Interviewer: An arginine sits in a loop of our target, a CUB domain of the Drosophila melanogaster cubilin homolog. What suits the surface around it?

The target sequence: CDEKISLNGSSRYVYSKFNNAGGYQNDLDCQIVFRVNPDQQISVEFSNFHVQDTDGCRSDYVELRDGGGTFADIIGRFCGQNQPPTLRTTRHTLYMRFVTDNKVTDTGFQVTINAI

The starting binder, a nanobody: EVQLVESGGGQVETGGSLRLSCQASGSVSSIYAMAWFRQRPGKEREFVATIYPRLPYETYGSSVKGRFTISRDNAKSTVYLQMNSLKPEDTAVYYCYALLNASQSWGQGTQVTVSS

Predicted complex (target, then binder):
């Protein structure tokens, strides 16, 4: 479930693959890279954020990094029922990793990406 | 670990202004972003604004853009929320938030009440 998504001329993109009323899948480790034009940055807005919180995001979590891969500076790791704040990268790429375990899930989340 | 203390809440008439303060202490050099959230009566906690201690950006929720201004005083490790043109629907508990790598800190909240 690894993806690379480019906003070709678009200023706004809605990523909703994990926003599921029946619950997100177990045993995910999905890595998604969002890319905008090199002279732009990315604004990241979560909505409908419901991710299981086990021991401070140890089992299910969304991780964001400011850049295009696992070497990029970490922005944060998120779970639970409080949506993350709207955040902005310093780079033209954003790394998002969604990790889930083999237990009960929740309804997930939607993320809106704006090229800015 | 970061501790956050909000102040400046209170009651104000429609059209009025208030300035909220959030003082951070502890590992403040590790903060990536600070934000304000609010929780209106009967609603989920919602994003208001984000600021970055080391970057020249601010981000606002659509319902407050143009009316609220987030700012910082790095010497005092303090973030402010200037709230102008207040409306009854701005009545909420306002929470300060700090994002540090994989962890998050919340303040205790400060009540803002806007009377009609």
């Amino acid at each position: 479930c690894d993806e690379k998504i480019s906003l070709n001329g678009s200023s706004r993109y809605v990523y909703s693959k994990f926003n599921n009323a029946g619950g997100y899948q177990n045993d995910l480790d999905c890595q998604i890279v969002f890319r905008v034009n090199p002279d732009q940055q990315i604004s990241v807005e979560f909505s409908n954020f419901h991710v299981q919180d086990t021991d401070g995001c140890r089992s299910d979590y969304v991780e964001l990094r400011d850049g295009g891969g696992t070497f990029a500076d970490i922005i944060g790791r998120f779970c639970g029922q409080n949506q993350p704040p709207t955040l902005r990268t310093t780079r033209h790429t954003l790394y998002m990793r969604f990790v889930t375990d083999n237990k009960v899930t929740d309804t997930g989340f939607q993320v809106t990406i704006n090229a800015i | 670990e970061v501790q956050l203390v909000e102040s400046g809440g209170g009651q104000v008439e429609t059209g009025g202004s208030l300035r909220l303060s959030c003082q951070a202490s502890g590992s403040v050099s590790s903060i990536y972003a600070m934000a304000w959230f609010r929780q209106r009566p009967g609603k989920e906690r919602e994003f208001v604004a984000t600021i970055y201690p080391r970057l020249p950006y601010e981000t606002y929720g659509s319902s407050v853009k143009g009316r609220f201004t987030i700012s910082r005083d790095n010497a005092k490790s303090t973030v402010y929320l200037q709230m102008n043109s207040l409306k009854p629907e701005d009545t909420a508990v306002y929470y300060c938030y700090a994002l540090l790598n994989a962890s998050q800190s919340w303040g205790q909240g400060t009540q803002v009440t806007v009377s009609s």

Designer: Every structure and outcome here is computed, with no measured affinity behind it. Numbering runs sequentially along each chain, not by an antibody scheme. Each trial is compared with the baseline, the best design so far. Initially that is the starting nanobody, which has no reliable pose on the target.

Interviewer: Is binding lost with L100Q, in CDR3?

Designer: No, predicted binding is about the same. Neither leucine nor the more polar glutamine gives a dependable pose, and the baseline stays.

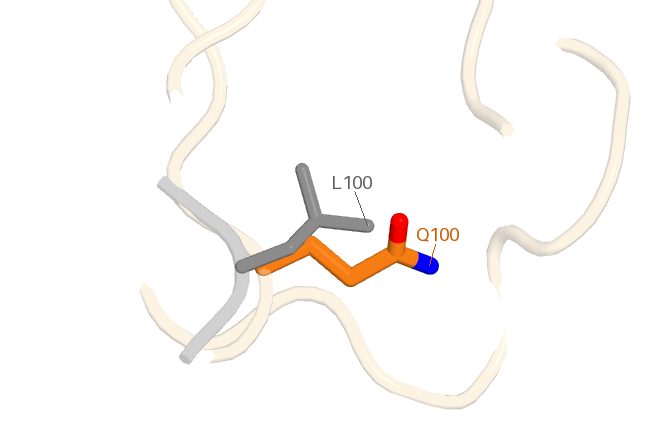
L100Q, with the old binder laid onto the new pose, old side chain gray and new orange; target residues, elsewhere blue, are too distant to draw. In every panel, a dashed line is a polar contact in that particular model; the text goes by what most predictions agree on, which may be fewer bonds.

Interviewer: Might Y32L, in CDR1, make this a weaker binder?

Designer: Yes, a weaker one in the prediction. Leucine gives up the ring and hydroxyl, but without a settled pose I can't name a lost contact. Tyr32 stays.

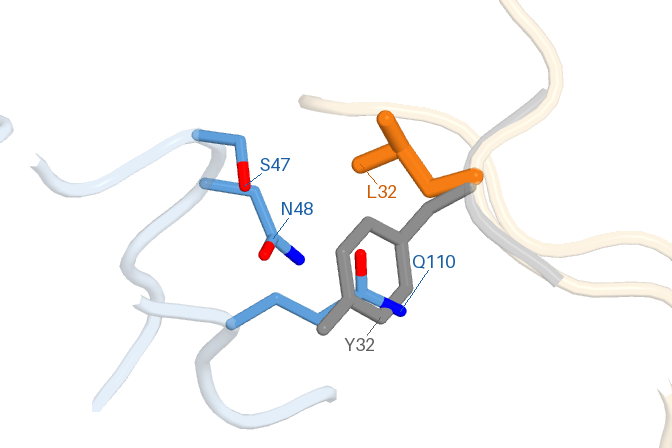
Y32L, with the old binder laid onto the new pose, near target Ser47, Asn48 and Gln110.

Interviewer: Does Y52N+L55R+L99M weaken the interaction?

Designer: Yes, it weakens the modelled interaction. Two CDR2 side chains become more polar and one in CDR3 more flexible. The pose remains uncertain and no single swap can be blamed, so all are dropped.

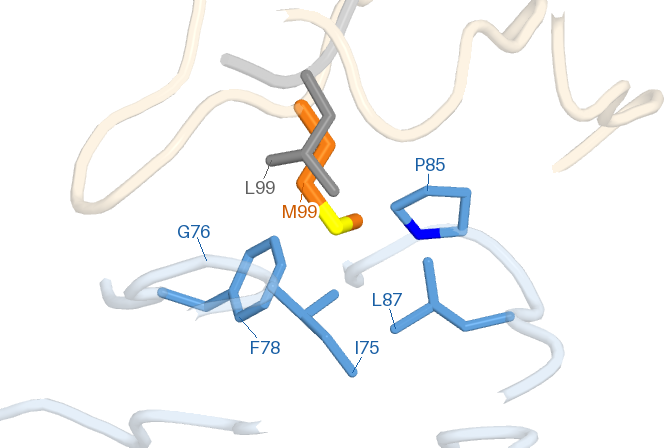
L99M with target Ile75, Gly76, Phe78, Pro85 and Leu87.

Interviewer: Is binding lost with Y57E?

Designer: Yes, predicted binding declines. An acid replaces an aromatic ring in CDR2, with no trustworthy contacts to explain the result.

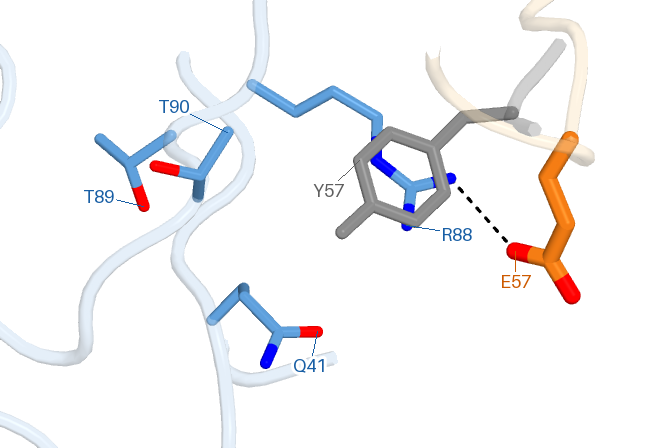
Y57E with target Gln41, Arg88, Thr89 and Thr90.

Interviewer: Can you tell me if T50Y makes a weaker binder?

Designer: Yes, it is expected to be weaker. Tyrosine adds considerable bulk to CDR2, though neither version docks clearly enough to show whether that is the cause.

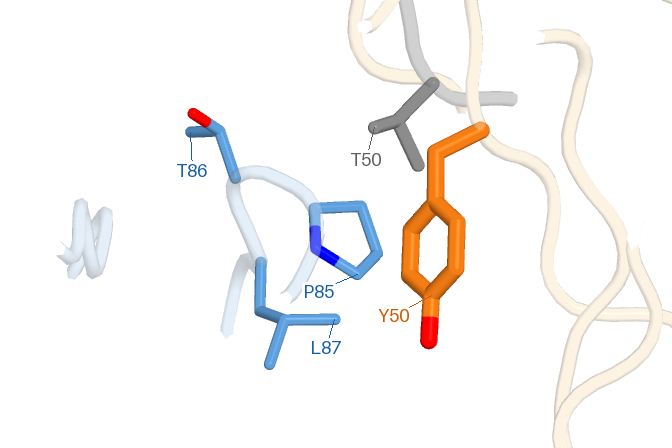
T50Y with target Pro85, Thr86 and Leu87.

Interviewer: Does Y97P weaken the interaction?

Designer: Yes, the computed interaction weakens, with the pose still unresolved. Proline restricts the backbone and lacks an amide hydrogen, so it may disturb the base of CDR3.

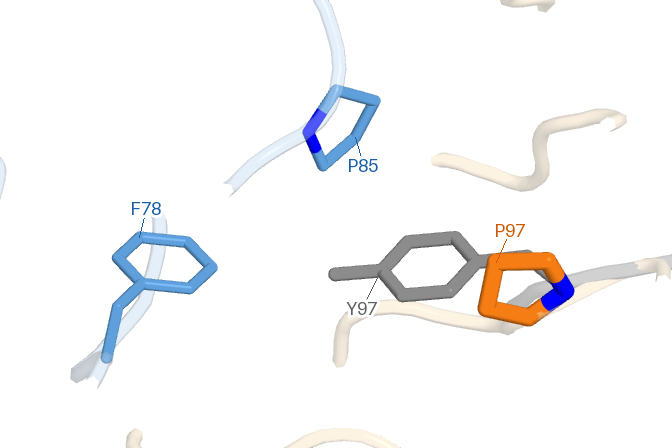
Y97P with target Phe78 and Pro85.

Interviewer: Is binding lost with L99Y?

Designer: Yes, modelled binding declines. This puts a larger, aromatic side chain in CDR3, but I have no reliable contacts to interpret. The starting sequence remains the baseline.

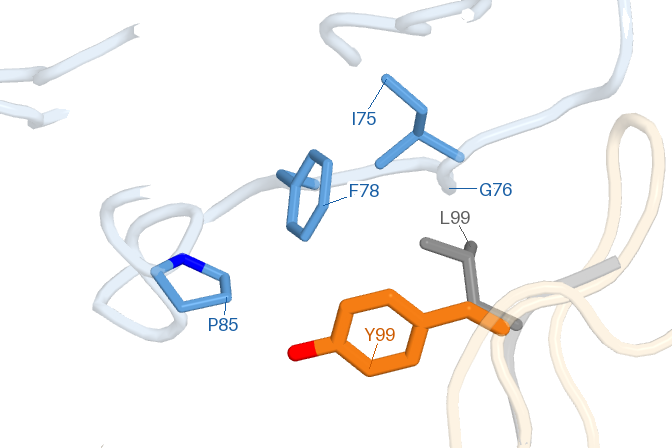
L99Y, with the old binder laid onto the new pose, near target Ile75, Gly76, Phe78 and Pro85.

Interviewer: I wonder whether A102W makes this a weaker binder.

Designer: Not weaker; predicted to be far stronger, in fact. The nanobody now has a well-defined pose, with Trp102 in CDR3 resting against target Ile74 and Arg77. A broad indole ring can cover an isoleucine and lie along an arginine as alanine's methyl cannot, which plausibly anchors the loop. This becomes the baseline.

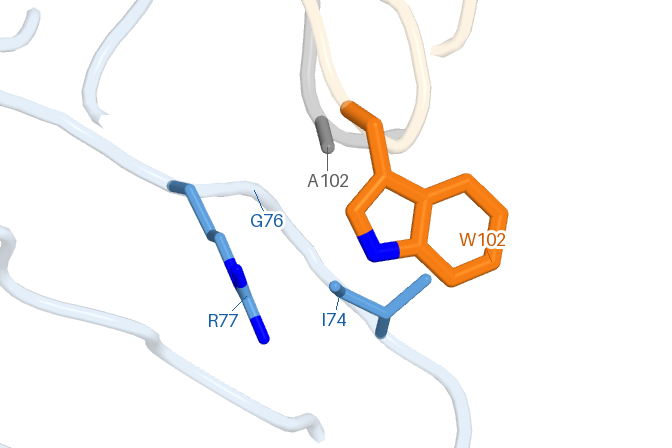
A102W with target Ile74, Gly76 and Arg77.

Interviewer: Does L99N weaken that interaction?

Designer: Yes, the predicted interaction weakens sharply. In the baseline, binder Leu99 nestles against target Ile75, Phe78 and Leu87; with asparagine, the pose becomes uncertain. A polar amide probably pays for shedding water on that greasy patch and gets little back. Leucine stays.

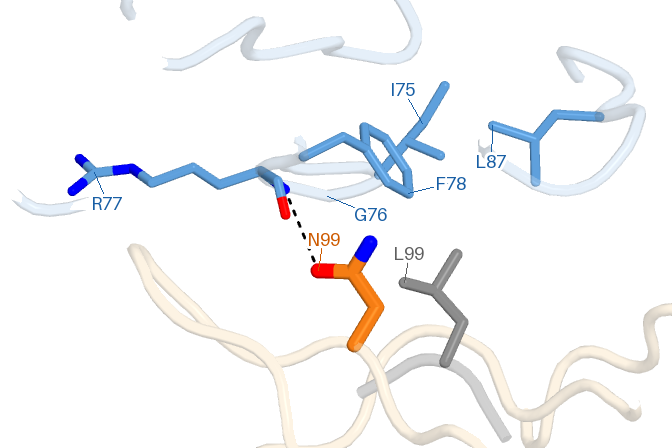
L99N with target Ile75, Gly76, Arg77, Phe78 and Leu87.

Interviewer: Is binding lost with L100R?

Designer: Yes, computed binding falls steeply, and the defined pose goes too. Binder Leu100 only grazes target Ile75 and Gly76, so lost packing hardly explains it. Positive charge near target Arg77 may be unwelcome.

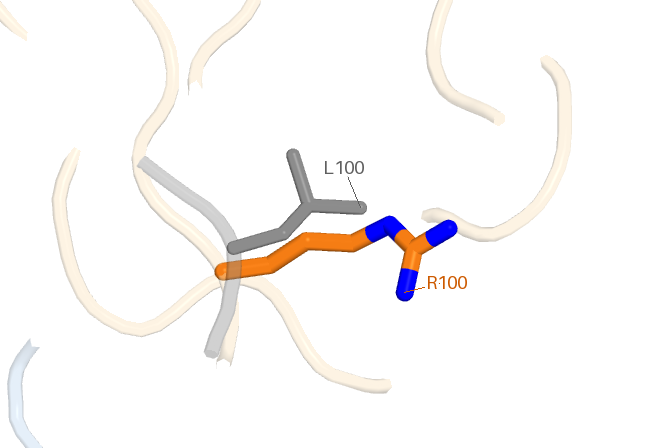
L100R, with no target residue near enough to draw.

Interviewer: Would Y57E make a weaker binder on this baseline?

Designer: Yes, it is again predicted to be weaker. Binder Tyr57 lies against target Arg88. Glutamate keeps that contact and adds a salt bridge, while binder Tyr52 also gains packing against the arginine. Those contacts don't explain the decline, and they show that a new salt bridge needn't improve a design. The swap is dropped.

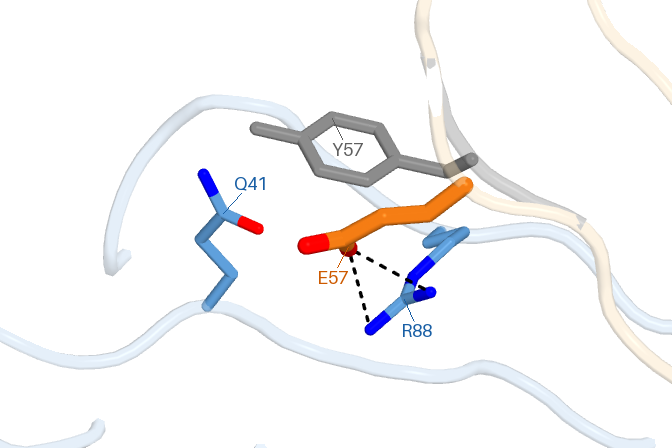
Y57E with target Gln41 and Arg88.

Interviewer: Does A35M+Y57S+Y97V weaken the interaction?

Designer: Yes, the modelled interaction is far weaker, with no clear pose. In the baseline, Ala35 in CDR1 brushes target Pro85, binder Tyr97 presses on that proline, and binder Tyr57 meets target Arg88. Removing the rings may cost packing, and methionine may crowd the proline, but I can't separate those effects.

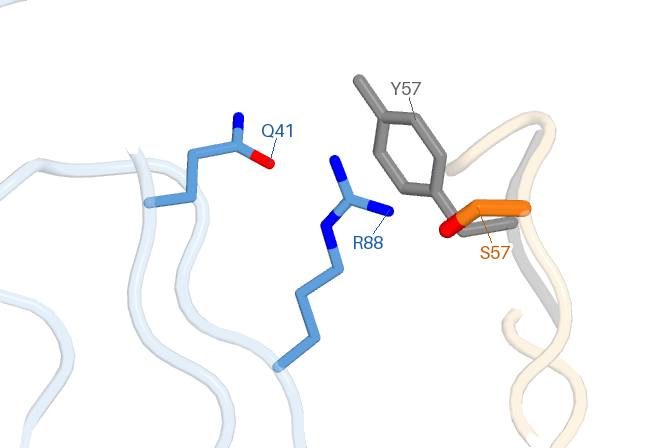
Y57S, with the variant laid onto the earlier pose, near target Gln41 and Arg88.

Interviewer: Is binding lost with L55G+Y57L+L100Y?

Designer: Yes, predicted binding drops heavily. Beforehand, the binder's Leu55 rests on target Thr90, its Tyr57 on target Arg88, and its Leu100 skims target Ile75 and Gly76. Afterwards it has no dependable placement. Glycine could loosen CDR2 while removing a contact, though any of these swaps might be responsible.

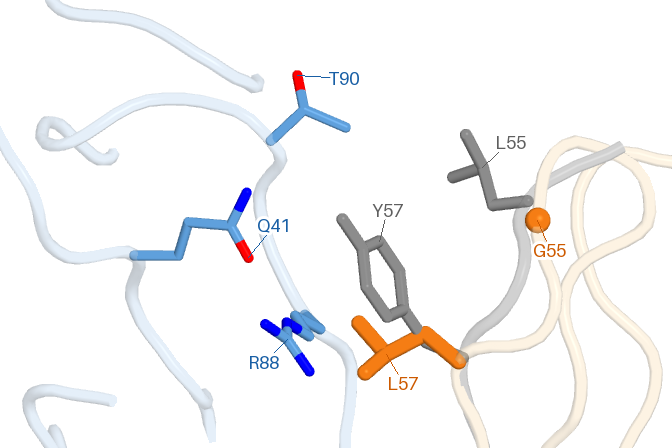
Y57L+L55G, with the variant laid onto the earlier pose, near target Gln41, Arg88 and Thr90.

Interviewer: Might Y52F+P53I+N101R make a weaker binder?

Designer: Yes, far weaker by prediction, and its pose is unclear. In the baseline, binder Tyr52 hydrogen-bonds to the backbone of target Arg88, and binder Asn101 leans on target Ile74. Binder Pro53 makes no steady contact but may shape CDR2. Losing that rigidity, losing the hydroxyl or adding a bulky positive group could each matter. The baseline still carries only A102W.

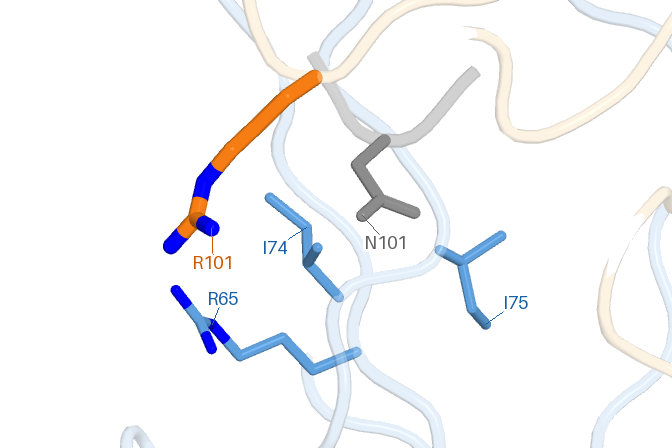
N101R with target Arg65, Ile74 and Ile75.

Interviewer: Does Y52F+Y57D+N101G weaken the interaction?

Designer: No, the computed interaction tightens, and this becomes the baseline. Binder position 52 trades its hydrogen bond for packing against target Leu87 and Arg88, which suits phenylalanine. Binder Asp57 replaces tyrosine's packing on target Arg88 with a salt bridge. Binder Gly101 gives up asparagine's packing on target Ile74 and lightly skims target Ile74 through Arg77. Elsewhere, binder Tyr32 gains a hydrogen bond to the backbone of target Arg88, and binder Trp102 reaches target Glu63.

Glycine may let CDR3 settle closer, but the credit belongs to the combination. Y52F also appears in a much poorer variant, and glutamate at position 57 forms a salt bridge without benefit.

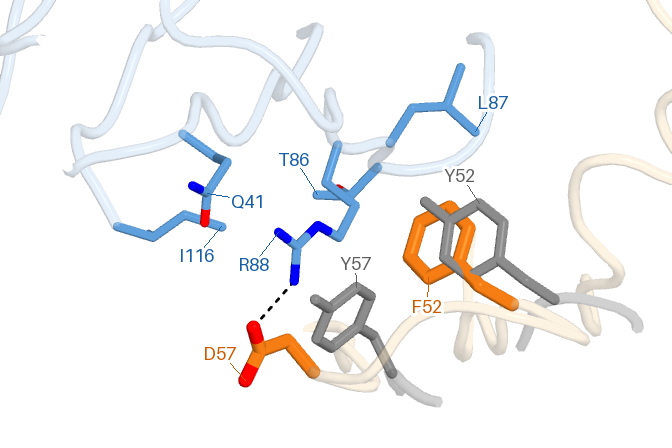
Y52F+Y57D with target Gln41, Thr86, Leu87, Arg88 and Ile116.

Interviewer: Is binding lost with T59L?

Designer: No, predicted binding is gained. Thr59 in CDR2 contacts target Thr86, while leucine keeps that contact and extends to target Leu87. The longer, nonpolar side chain probably buries more hydrophobic surface. The swap is kept.

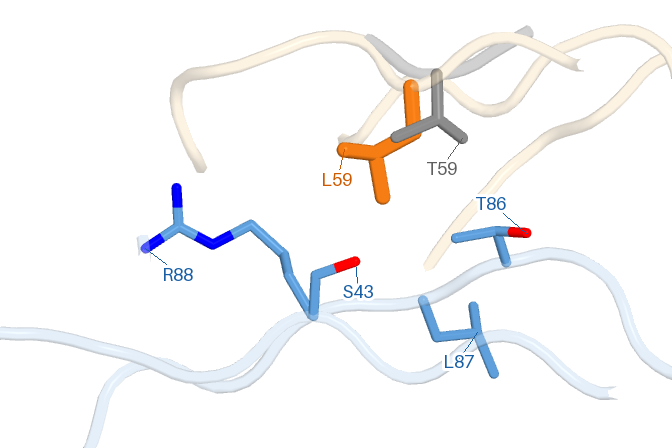
T59L with target Ser43, Thr86, Leu87 and Arg88.

Interviewer: Which design is best overall?

Designer: The one carrying Y52F+Y57D+T59L+N101G+A102W. It has a confidently modelled interface and is predicted to bind far better than the start.

Its sequence: EVQLVESGGGQVETGGSLRLSCQASGSVSSIYAMAWFRQRPGKEREFVATIFPRLPDELYGSSVKGRFTISRDNAKSTVYLQMNSLKPEDTAVYYCYALLGWSQSWGQGTQVTVSS

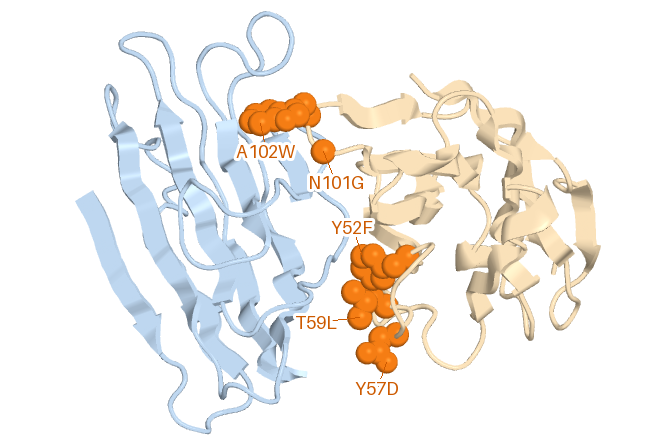
The final complex, target pale blue and binder pale orange, with side chains that differ from the start as orange spheres.

Interviewer: So what does this target want from a binder?

Designer: In CDR3, the predictions favor a large aromatic, Trp102, against target Ile74, Arg77 and Glu63, and an aliphatic Leu99 on target Ile75, Phe78 and Leu87. Between them, the small binder Gly101 makes a backbone-to-backbone hydrogen bond with target Arg77.

Around target Arg88, they favor binder Phe52 for packing and Asp57 for charge pairing, a pair supported only together with Gly101. Binder Tyr32 bonds to that arginine's backbone. On either side, the binder's nonpolar Leu59 covers target Thr86 and Leu87, and its Leu55 meets target Thr90. The binder's aromatic Phe37, Phe47 and Tyr97 gather around target Pro85.

The predictions disfavor asparagine at binder position 99, arginine at 100, proline at 97 and glutamate alone at 57. They favor keeping the hydrophobic contacts and extending them, and they give no reason to trust a salt bridge by itself.